Biochemist: What is the starting design, and how does it sit? The target is a bacterial Fido domain-containing protein.

Target sequence: MNWITIEELILIHEWVIKETGGVHGITNPGGLESALTRPFTTFKGQGLFPDLWSKVAALIHSLVSFHPFADGNKRTALVAADVWSVAFLQGQKGACPL

Starting nanobody: QVQLVETGGGLVQTGGSLRLSCKASGRNFVVLTTGWFRQAPGKERDFVAKIIRLFGSTTYADSVKGRFTISRDNASNMVYLLMNNLKPEDTAVYYCAAEVLRFGGKSFPRGYDYWGQGTQVTVSS

This is the structural model for those sequences.
Amino acid sequence: MNWITIEELILIHEWVIKETGGVHGITNPGGLESALTRPFTTFKGQGLFPDLWSKVAALIHSLVSFHPFADGNKRTALVAADVWSVAFLQGQKGACPL
Amino acid sequence: QVQLVETGGGLVQTGGSLRLSCKASGRNFVVLTTGWFRQAPGKERDFVAKIIRLFGSTTYADSVKGRFTISRDNASNMVYLLMNNLKPEDTAVYYCAAEVLRFGGKSFPRGYDYWGQGTQVTVSS
């Protein structure tokens, strides 16, 4: 299963600021990288976030908590979660009714 | 491949109403924004209205504000344009368009990437 890349997340953020307003920019690049890697953290040899829903929740929480962007962190988190959920559902089904 | 299909166009008298529908089909993309545009004979394509899927926020051209309503039905994945108090100047081919982010792609959304074939709306006096 493909996960959201850092480039995709930056593109989502730029779109969010363009469409809904705010300040462009990355103020905590380490936090951005950490937010993308945290859903795959292991504890005692097991994934801490074992399913899609928990991985998406971890991503949202990390983007809100780490504030990697100057503005629009919550909005970006919501769009990223939506993009990933749509891609997962389309990849899990043989035929999308959309 | 992504397809957009408009329905609901037709002939209507001045002051009348129509509801246009837009259905998107396809794979491996996320529709961020759905918009309606129109093109009268001999004129360029003009913006009418847009809706941001996730946030539900809407934007309207000044010429249609208060008369047209864009909405989205999450259950059917349909976008609608309800056109009330129609005027002869609203006569045009109406196009549905989608701004997308293709999953796994490198392209930034730079406007509307996908367009329907259009539906004719004719408002008679």
């Amino acid at each position: 299963m493909n996960w959201i890349t850092i480039e995709e997340l930056i593109l989502i953020h730029e779109w969010v600021i363009k469409e809904t307003g705010g300040v462009h920019g990355i103020t905590n690049p380490g936090g951005l990288e950490s937010a993308l890697t945290r859903p795959f953290t292991t504890f005692k040899g097991q994934g801490l976030f074992p399913d899609l829903w928990s991985k998406v929740a971890a991503l949202i929480h990390s983007l809100v908590s780490f504030h990697p962007f100057a503005d629009g962190n919550k909005r970006t988190a919501l769009v990223a979660a939506d993009v990933w959920s749509v891609a997962f559902l389309q990849g899990q089904k043989g035929a999308c009714p959309l | 491949q992504v397809q957009l299909v408009e329905t609901g166009g037709g002939l209507v008298q001045t002051g009348g109403s129509l509801r246009l529908s837009c259905k998107a089909s396809g794979r491996n993309f996320v529709v961020l924004t759905t918009g309606w545009f129109r093109q009268a004979p001999g004129k360029e394509r003009d913006f009418v209205a847009k809706i941001i899927r996730l946030f539900g926020s809407t934007t309207y051209a000044d010429s249609v504000k208060g008369r047209f309503t864009i909405s989205r039905d999450n259950a059917s994945n349909m976008v609608y344009l309800l056109m009330n108090n129609l005027k002869p100047e609203d006569t045009a081919v109406y196009y549905c368009a989608a701004e997308v982010l293709r999953f796994g792609g490198k392209s930034f959304p730079r406007g509307y990437d996908y367009w329907g074939q259009g539906t004719q709306v004719t408002v008679s006096s």

Structural biologist: All structures and binding effects here are computed, with no experimental measurement behind them. Numbering is sequential along each chain, not an antibody scheme. The nanobody lies across a mostly helical surface. Its Leu32, Ile52 and Pro109 pack around the target's Trp15, while its Lys50, Arg53 and Glu99 form salt bridges to the target's Glu19, Asp82 and Lys18, respectively.

Biochemist: With that design as the current lead, what does F108L do?

Structural biologist: Phe108 in CDR3 rests on the target's Leu11. The candidate comes out level in the prediction. Leucine keeps that contact, which suggests it needs no aromatic ring, although the binder's Phe103 slips off the target's Trp84.

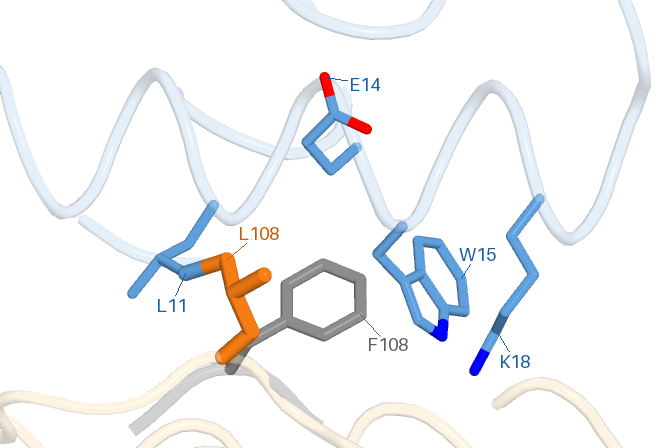
F108L near the target's Leu11, Glu14, Trp15 and Lys18, with the old side chain gray, the new one orange and target residues blue. Each close-up shows one of several predicted models, with close polar atoms joined by dashes; the discussion ignores those that don't recur across predictions.

Biochemist: What about V30Q with R110Y?

Structural biologist: Val30 in CDR1 packs against the target's Val83 and Val86; Arg110 in CDR3 has no steady partner. The modelled interaction is about unchanged. Gln30 keeps Val83 and hydrogen-bonds to the target's Asp82, Tyr110 grazes its Leu11, and the binder's Phe103 trades Trp84 for Val86. Gains and losses may cancel.

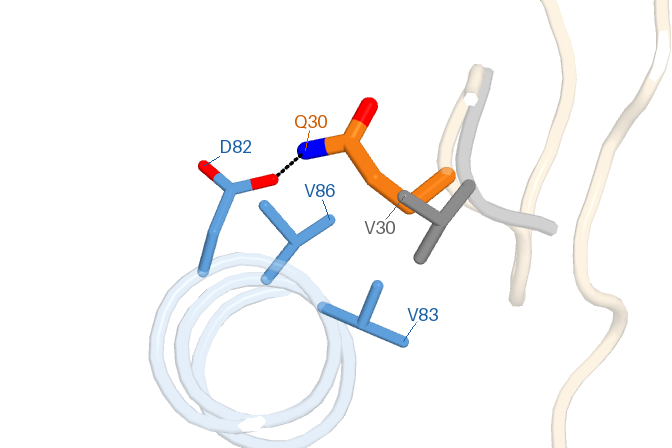
V30Q with the target's Asp82, Val83 and Val86.

Biochemist: And G26I?

Structural biologist: Gly26 in CDR1 just brushes the target's Gln90. The prediction is essentially a tie. Isoleucine finds no lasting contact, so it probably adds little, while the binder's Phe103 shifts from the target's Trp84 to Val86 and Gln90.

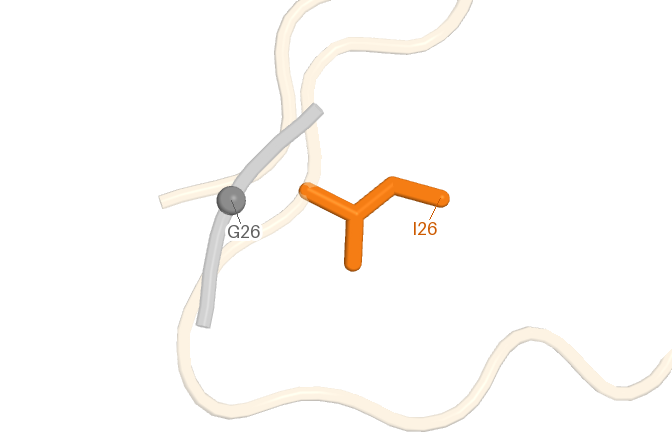
G26I, with no target residue near enough to draw.

Biochemist: How does F29I fare?

Structural biologist: Phe29, also in CDR1, only skims the target's Val86 and Gln90. The substitution is computed to be strongly unfavorable, with no reliable binding position. Such light contacts don't explain that; perhaps the ring supports the loop's shape.

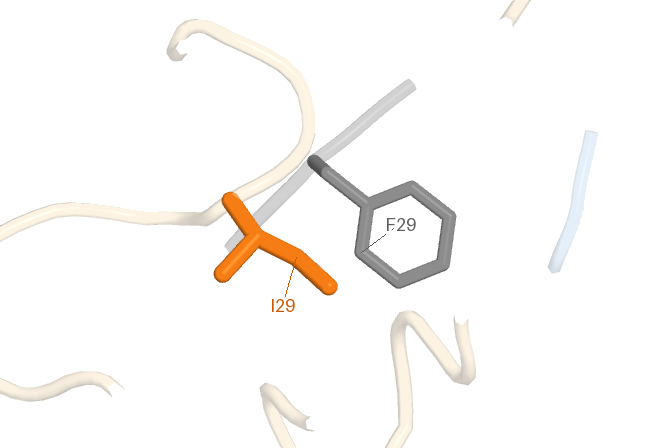
F29I, with no target residue within drawing range.

Biochemist: What if F29I comes with S107D?

Structural biologist: Alongside Phe29's light contacts, Ser107 in CDR3 has no steady hold on the target. This candidate comes out far behind in the prediction and cannot be placed with confidence. F29I does that alone, so all we learn about the aspartate is that it offers no rescue.

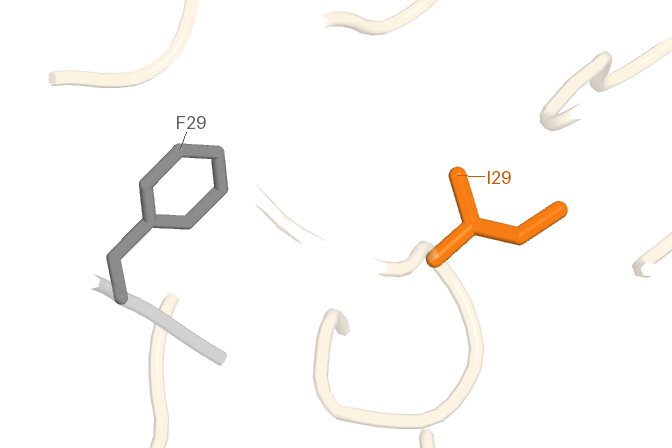
F29I, overlaid on the earlier design's pose, with no target residue close enough to show.

Biochemist: What happens with L32V and F103S together?

Structural biologist: Leu32 in CDR1 leans on the target's Trp15, and Phe103 in CDR3 on its Trp84 and Ala87. The modelled interaction gets much weaker, and the arrangement becomes uncertain. Both substitutions remove hydrophobic surface, a plausible cause, but their effects can't be separated.

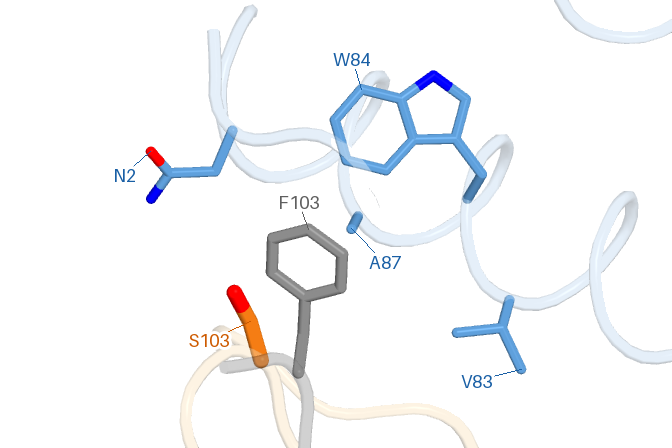
F103S, overlaid on the earlier design's pose, with the target's Asn2, Val83, Trp84 and Ala87.

Biochemist: And G26Q with F55L?

Structural biologist: Gly26 lightly touches the target's Gln90, while Phe55 in CDR2 lies against its Thr20, Arg75 and Val79. The pair is computed to be very unfavorable, leaving no trustworthy complex. Leucine may cover less of that patch than a flat ring, though the glutamine could also be responsible.

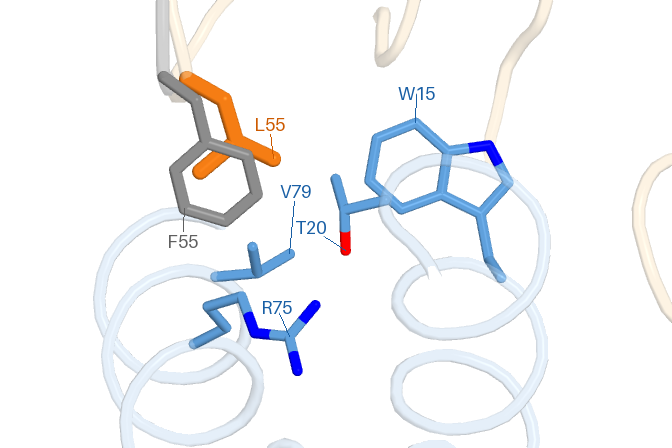
F55L with the target's Trp15, Thr20, Arg75 and Val79.

Biochemist: What does T33W do?

Structural biologist: Thr33 in CDR1 sits at the edge of the target's Trp15. The candidate comes out behind in the prediction. Tryptophan still only grazes Trp15, and the binder's Phe103 loses the target's Trp84. Neutral candidates lose that too, so the contacts don't fully explain the drop.

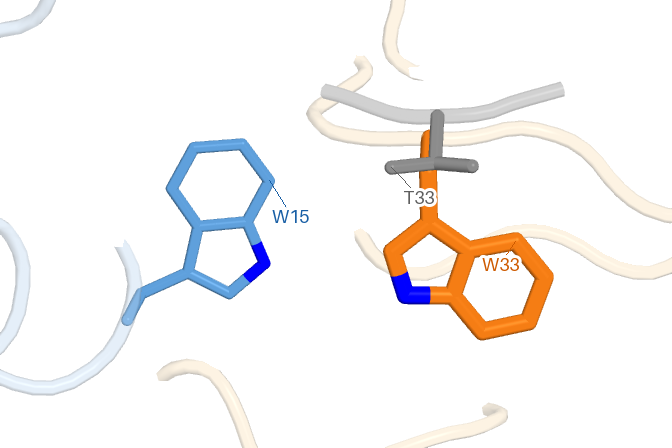
T33W beside the target's Trp15.

Biochemist: How about L54G?

Structural biologist: Leu54 in CDR2 packs against the target's Leu78, Val79 and Asp82. The modelled interaction gets stronger, and this becomes the current lead. Glycine makes no steady contact, so the gain isn't explained by packing. A more flexible backbone might let the loop settle better.

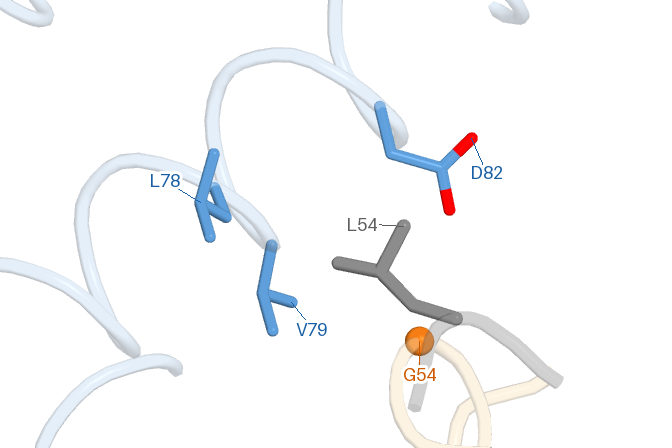
L54G with the target's Leu78, Val79 and Asp82.

Biochemist: With Gly54 carried forward, what do I52L and F108L do?

Structural biologist: Ile52 in CDR2 contacts the target's Trp15 and Glu19, and Phe108 its Leu11. Together they come out far behind in the prediction, with no dependable placement. Since F108L is tolerated in the starting design, suspicion falls on position 52, without proof from this pair.

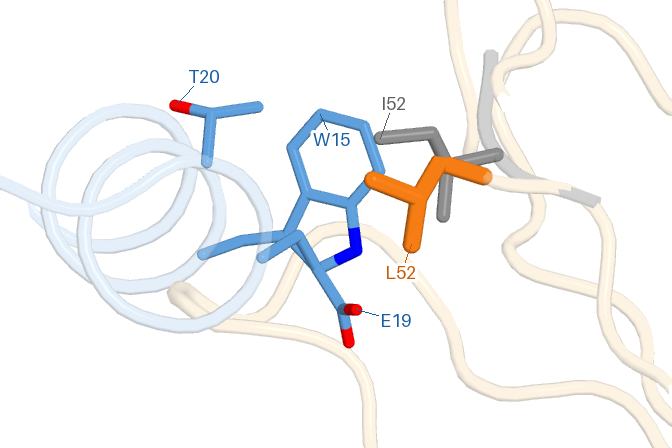
I52L, overlaid on the earlier design's pose, with the target's Trp15, Glu19 and Thr20.

Biochemist: And F108L alone on the current lead?

Structural biologist: Phe108 again starts against the target's Leu11. The substitution is computed to be about neutral. Leucine preserves the contact, so either hydrophobic side chain seems sufficient.

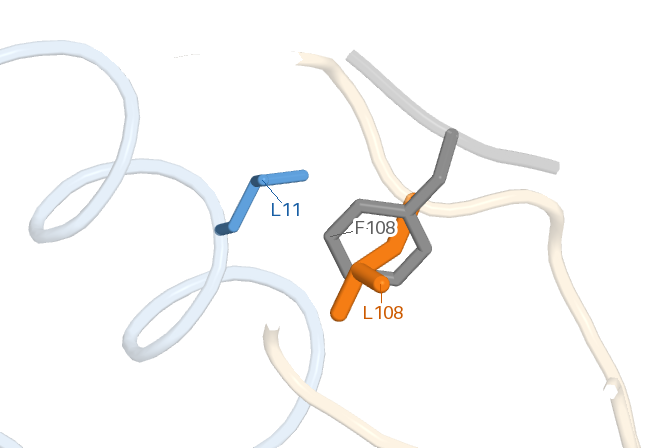
F108L next to the target's Leu11.

Biochemist: And I52L alone?

Structural biologist: It replaces the isoleucine lying on the target's Trp15 and Glu19. The modelled interaction gets far weaker, and no convincing complex emerges. Leucine is the same size but branches farther from the backbone, a shape this particular design may not accommodate.

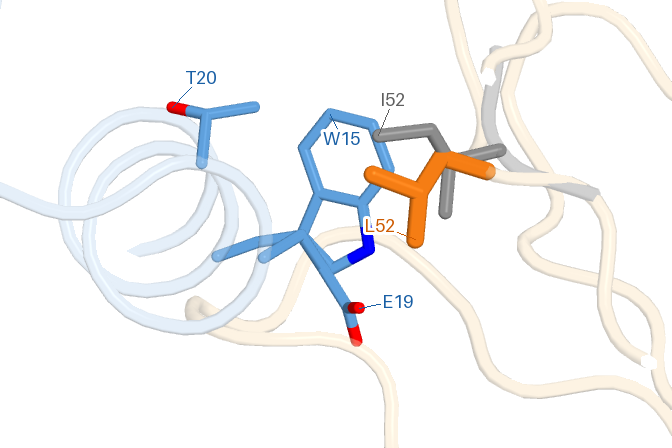
I52L, superposed on the earlier design's pose, with the target's Trp15, Glu19 and Thr20.

Biochemist: What about V30Q together with I52L?

Structural biologist: In the current lead, Val30 touches the target's Val83, and Ile52 its Trp15 and Glu19. The candidate comes out ahead in the prediction and takes over as the current lead. Gln30 packs on the target's Val83 and Ala87 and hydrogen-bonds to its Gln90 and Gln92, while Leu52 keeps isoleucine's partners. The binder's Phe55 gains the target's Trp15 and Val16, and Phe108 gains Glu14.

Glutamine's amide can both donate and accept hydrogen bonds, and may anchor a position that suits Leu52. Adding it reverses the result of I52L alone, but without V30Q alone on this background, we can't say whether leucine contributes.

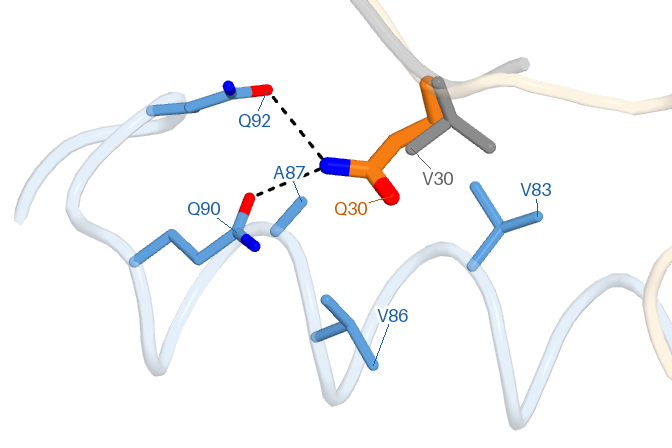
V30Q with the target's Val83, Val86, Ala87, Gln90 and Gln92.

Biochemist: Keeping Gln30, Leu52 and Gly54, what does F103V do?

Structural biologist: Phe103 now spreads over the target's Val83, Trp84, Ala87, Gln92 and Lys93. The substitution is computed to be unfavorable. Valine merely brushes the target's Glu8 and is probably too short to fill the site. The binder's Gln30 also swaps its hydrogen bond with Gln90 for one to Val83's backbone, and Phe55 loses Val16.

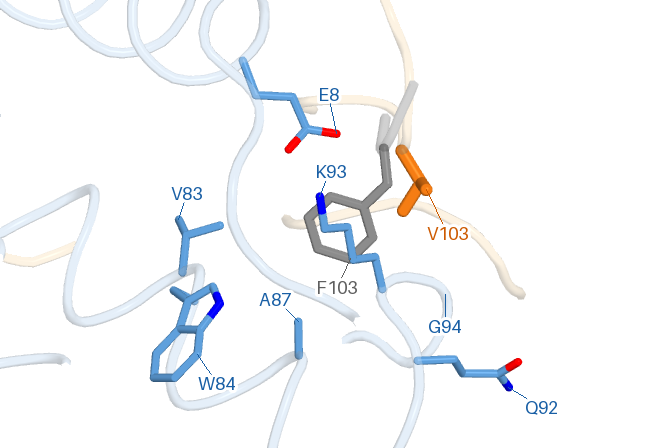
F103V with the target's Glu8, Val83, Trp84, Ala87, Gln92 and Lys93.

Biochemist: What about L32F with G111E?

Structural biologist: Leu32 packs on the target's Trp15, and Gly111 in CDR3 just reaches its Lys18. The modelled interaction gets much weaker, with no well-defined docking. The ring might crowd Trp15, or glutamate might distort the loop despite the positive charge nearby; the pair can't tell us which.

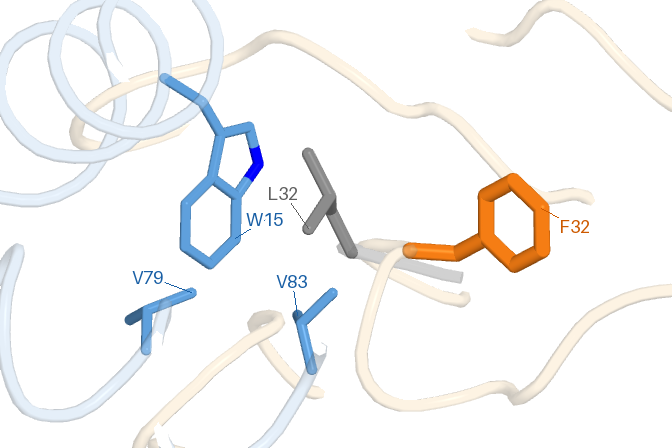
L32F, overlaid on the earlier design's pose, with the target's Trp15, Val79 and Val83.

Biochemist: How does G26N fare?

Structural biologist: Gly26 now lies at the fringe of the target's Gln92. The candidate falls far behind in the prediction, and its placement is unreliable. The contacts offer no explanation. Isoleucine is tolerated here in the starting design, so the cause may be specific to asparagine or to this background.

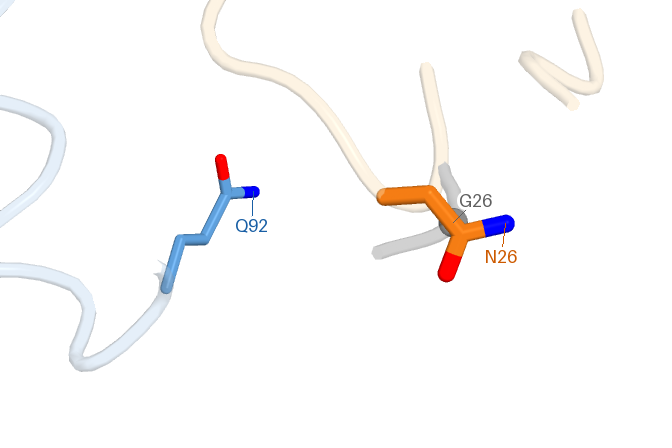
G26N, overlaid on the earlier design's pose, with the target's Gln92.

Biochemist: And G54M?

Structural biologist: Gly54 has only glancing contact with the target's Leu78 and Asp82. The modelled interaction stays about the same, so glycine remains. Methionine packs on both and on Val79. The binder's Asn28 gains a hydrogen bond to the target's Gln90, and Phe29 gains Val86 and Ala87, but Gln30 loses Val83 and Gln90, and Phe55 loses Trp15. These shifts may offset one another, and a large side chain is evidently tolerable here.

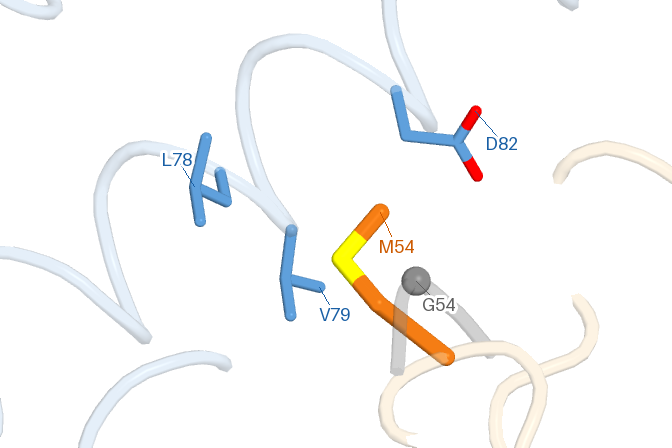
G54M with the target's Leu78, Val79 and Asp82.

Biochemist: What does L32F do by itself?

Structural biologist: It replaces the leucine against the target's Trp15. The substitution is computed to be strongly unfavorable, and the nanobody finds no assured position. It could therefore account for the result with G111E. A rigid, bulkier ring probably fits this space poorly.

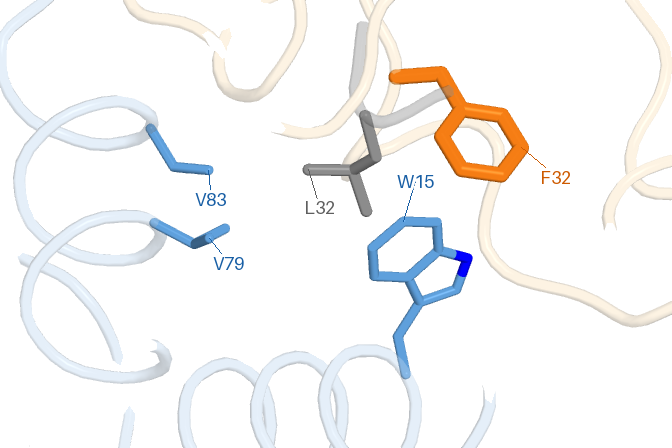
L32F with the target's Trp15, Val79 and Val83.

Biochemist: Which design is best overall?

Structural biologist: The one carrying V30Q, I52L and L54G. It comes out far ahead of the start in the prediction, with a confidently modelled interface.

Final nanobody: QVQLVETGGGLVQTGGSLRLSCKASGRNFQVLTTGWFRQAPGKERDFVAKILRGFGSTTYADSVKGRFTISRDNASNMVYLLMNNLKPEDTAVYYCAAEVLRFGGKSFPRGYDYWGQGTQVTVSS

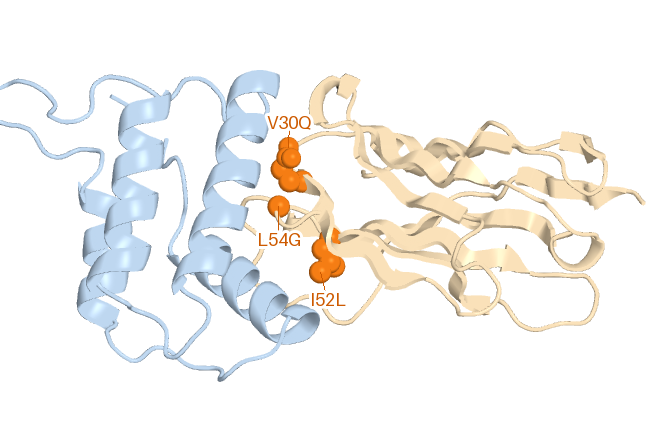
The whole final complex, with the target pale blue, the binder pale orange and side chains that differ from the start as orange spheres.

Biochemist: So what does this target want from a binder?

Structural biologist: The predictions favor a close hydrophobic fit around the target's Trp15, supplied by the binder's Leu32, Leu52, Phe55 and Pro109, with a hydrogen bond from Thr33. They favor a large ring at binder position 103, over the target's Val83, Trp84 and Ala87, and glutamine at 30, reaching its Gln90 and Gln92, at least alongside Leu52 and Gly54. Position 108 accepts phenylalanine or leucine against the target's Leu11, and 54 accepts glycine or methionine. The salt bridges from the binder's Lys50, Arg53 and Glu99 persist, though no candidate tests them.

The predictions argue against extra bulk at binder positions 32 and 33, valine at 103, isoleucine at 29, asparagine at 26, and Leu52 without Gln30. Phe55 looks worth keeping for its broad contact, though it is never changed alone. Above all, they favor judging each substitution in its context, since the same side chain can fare very differently when another loop changes.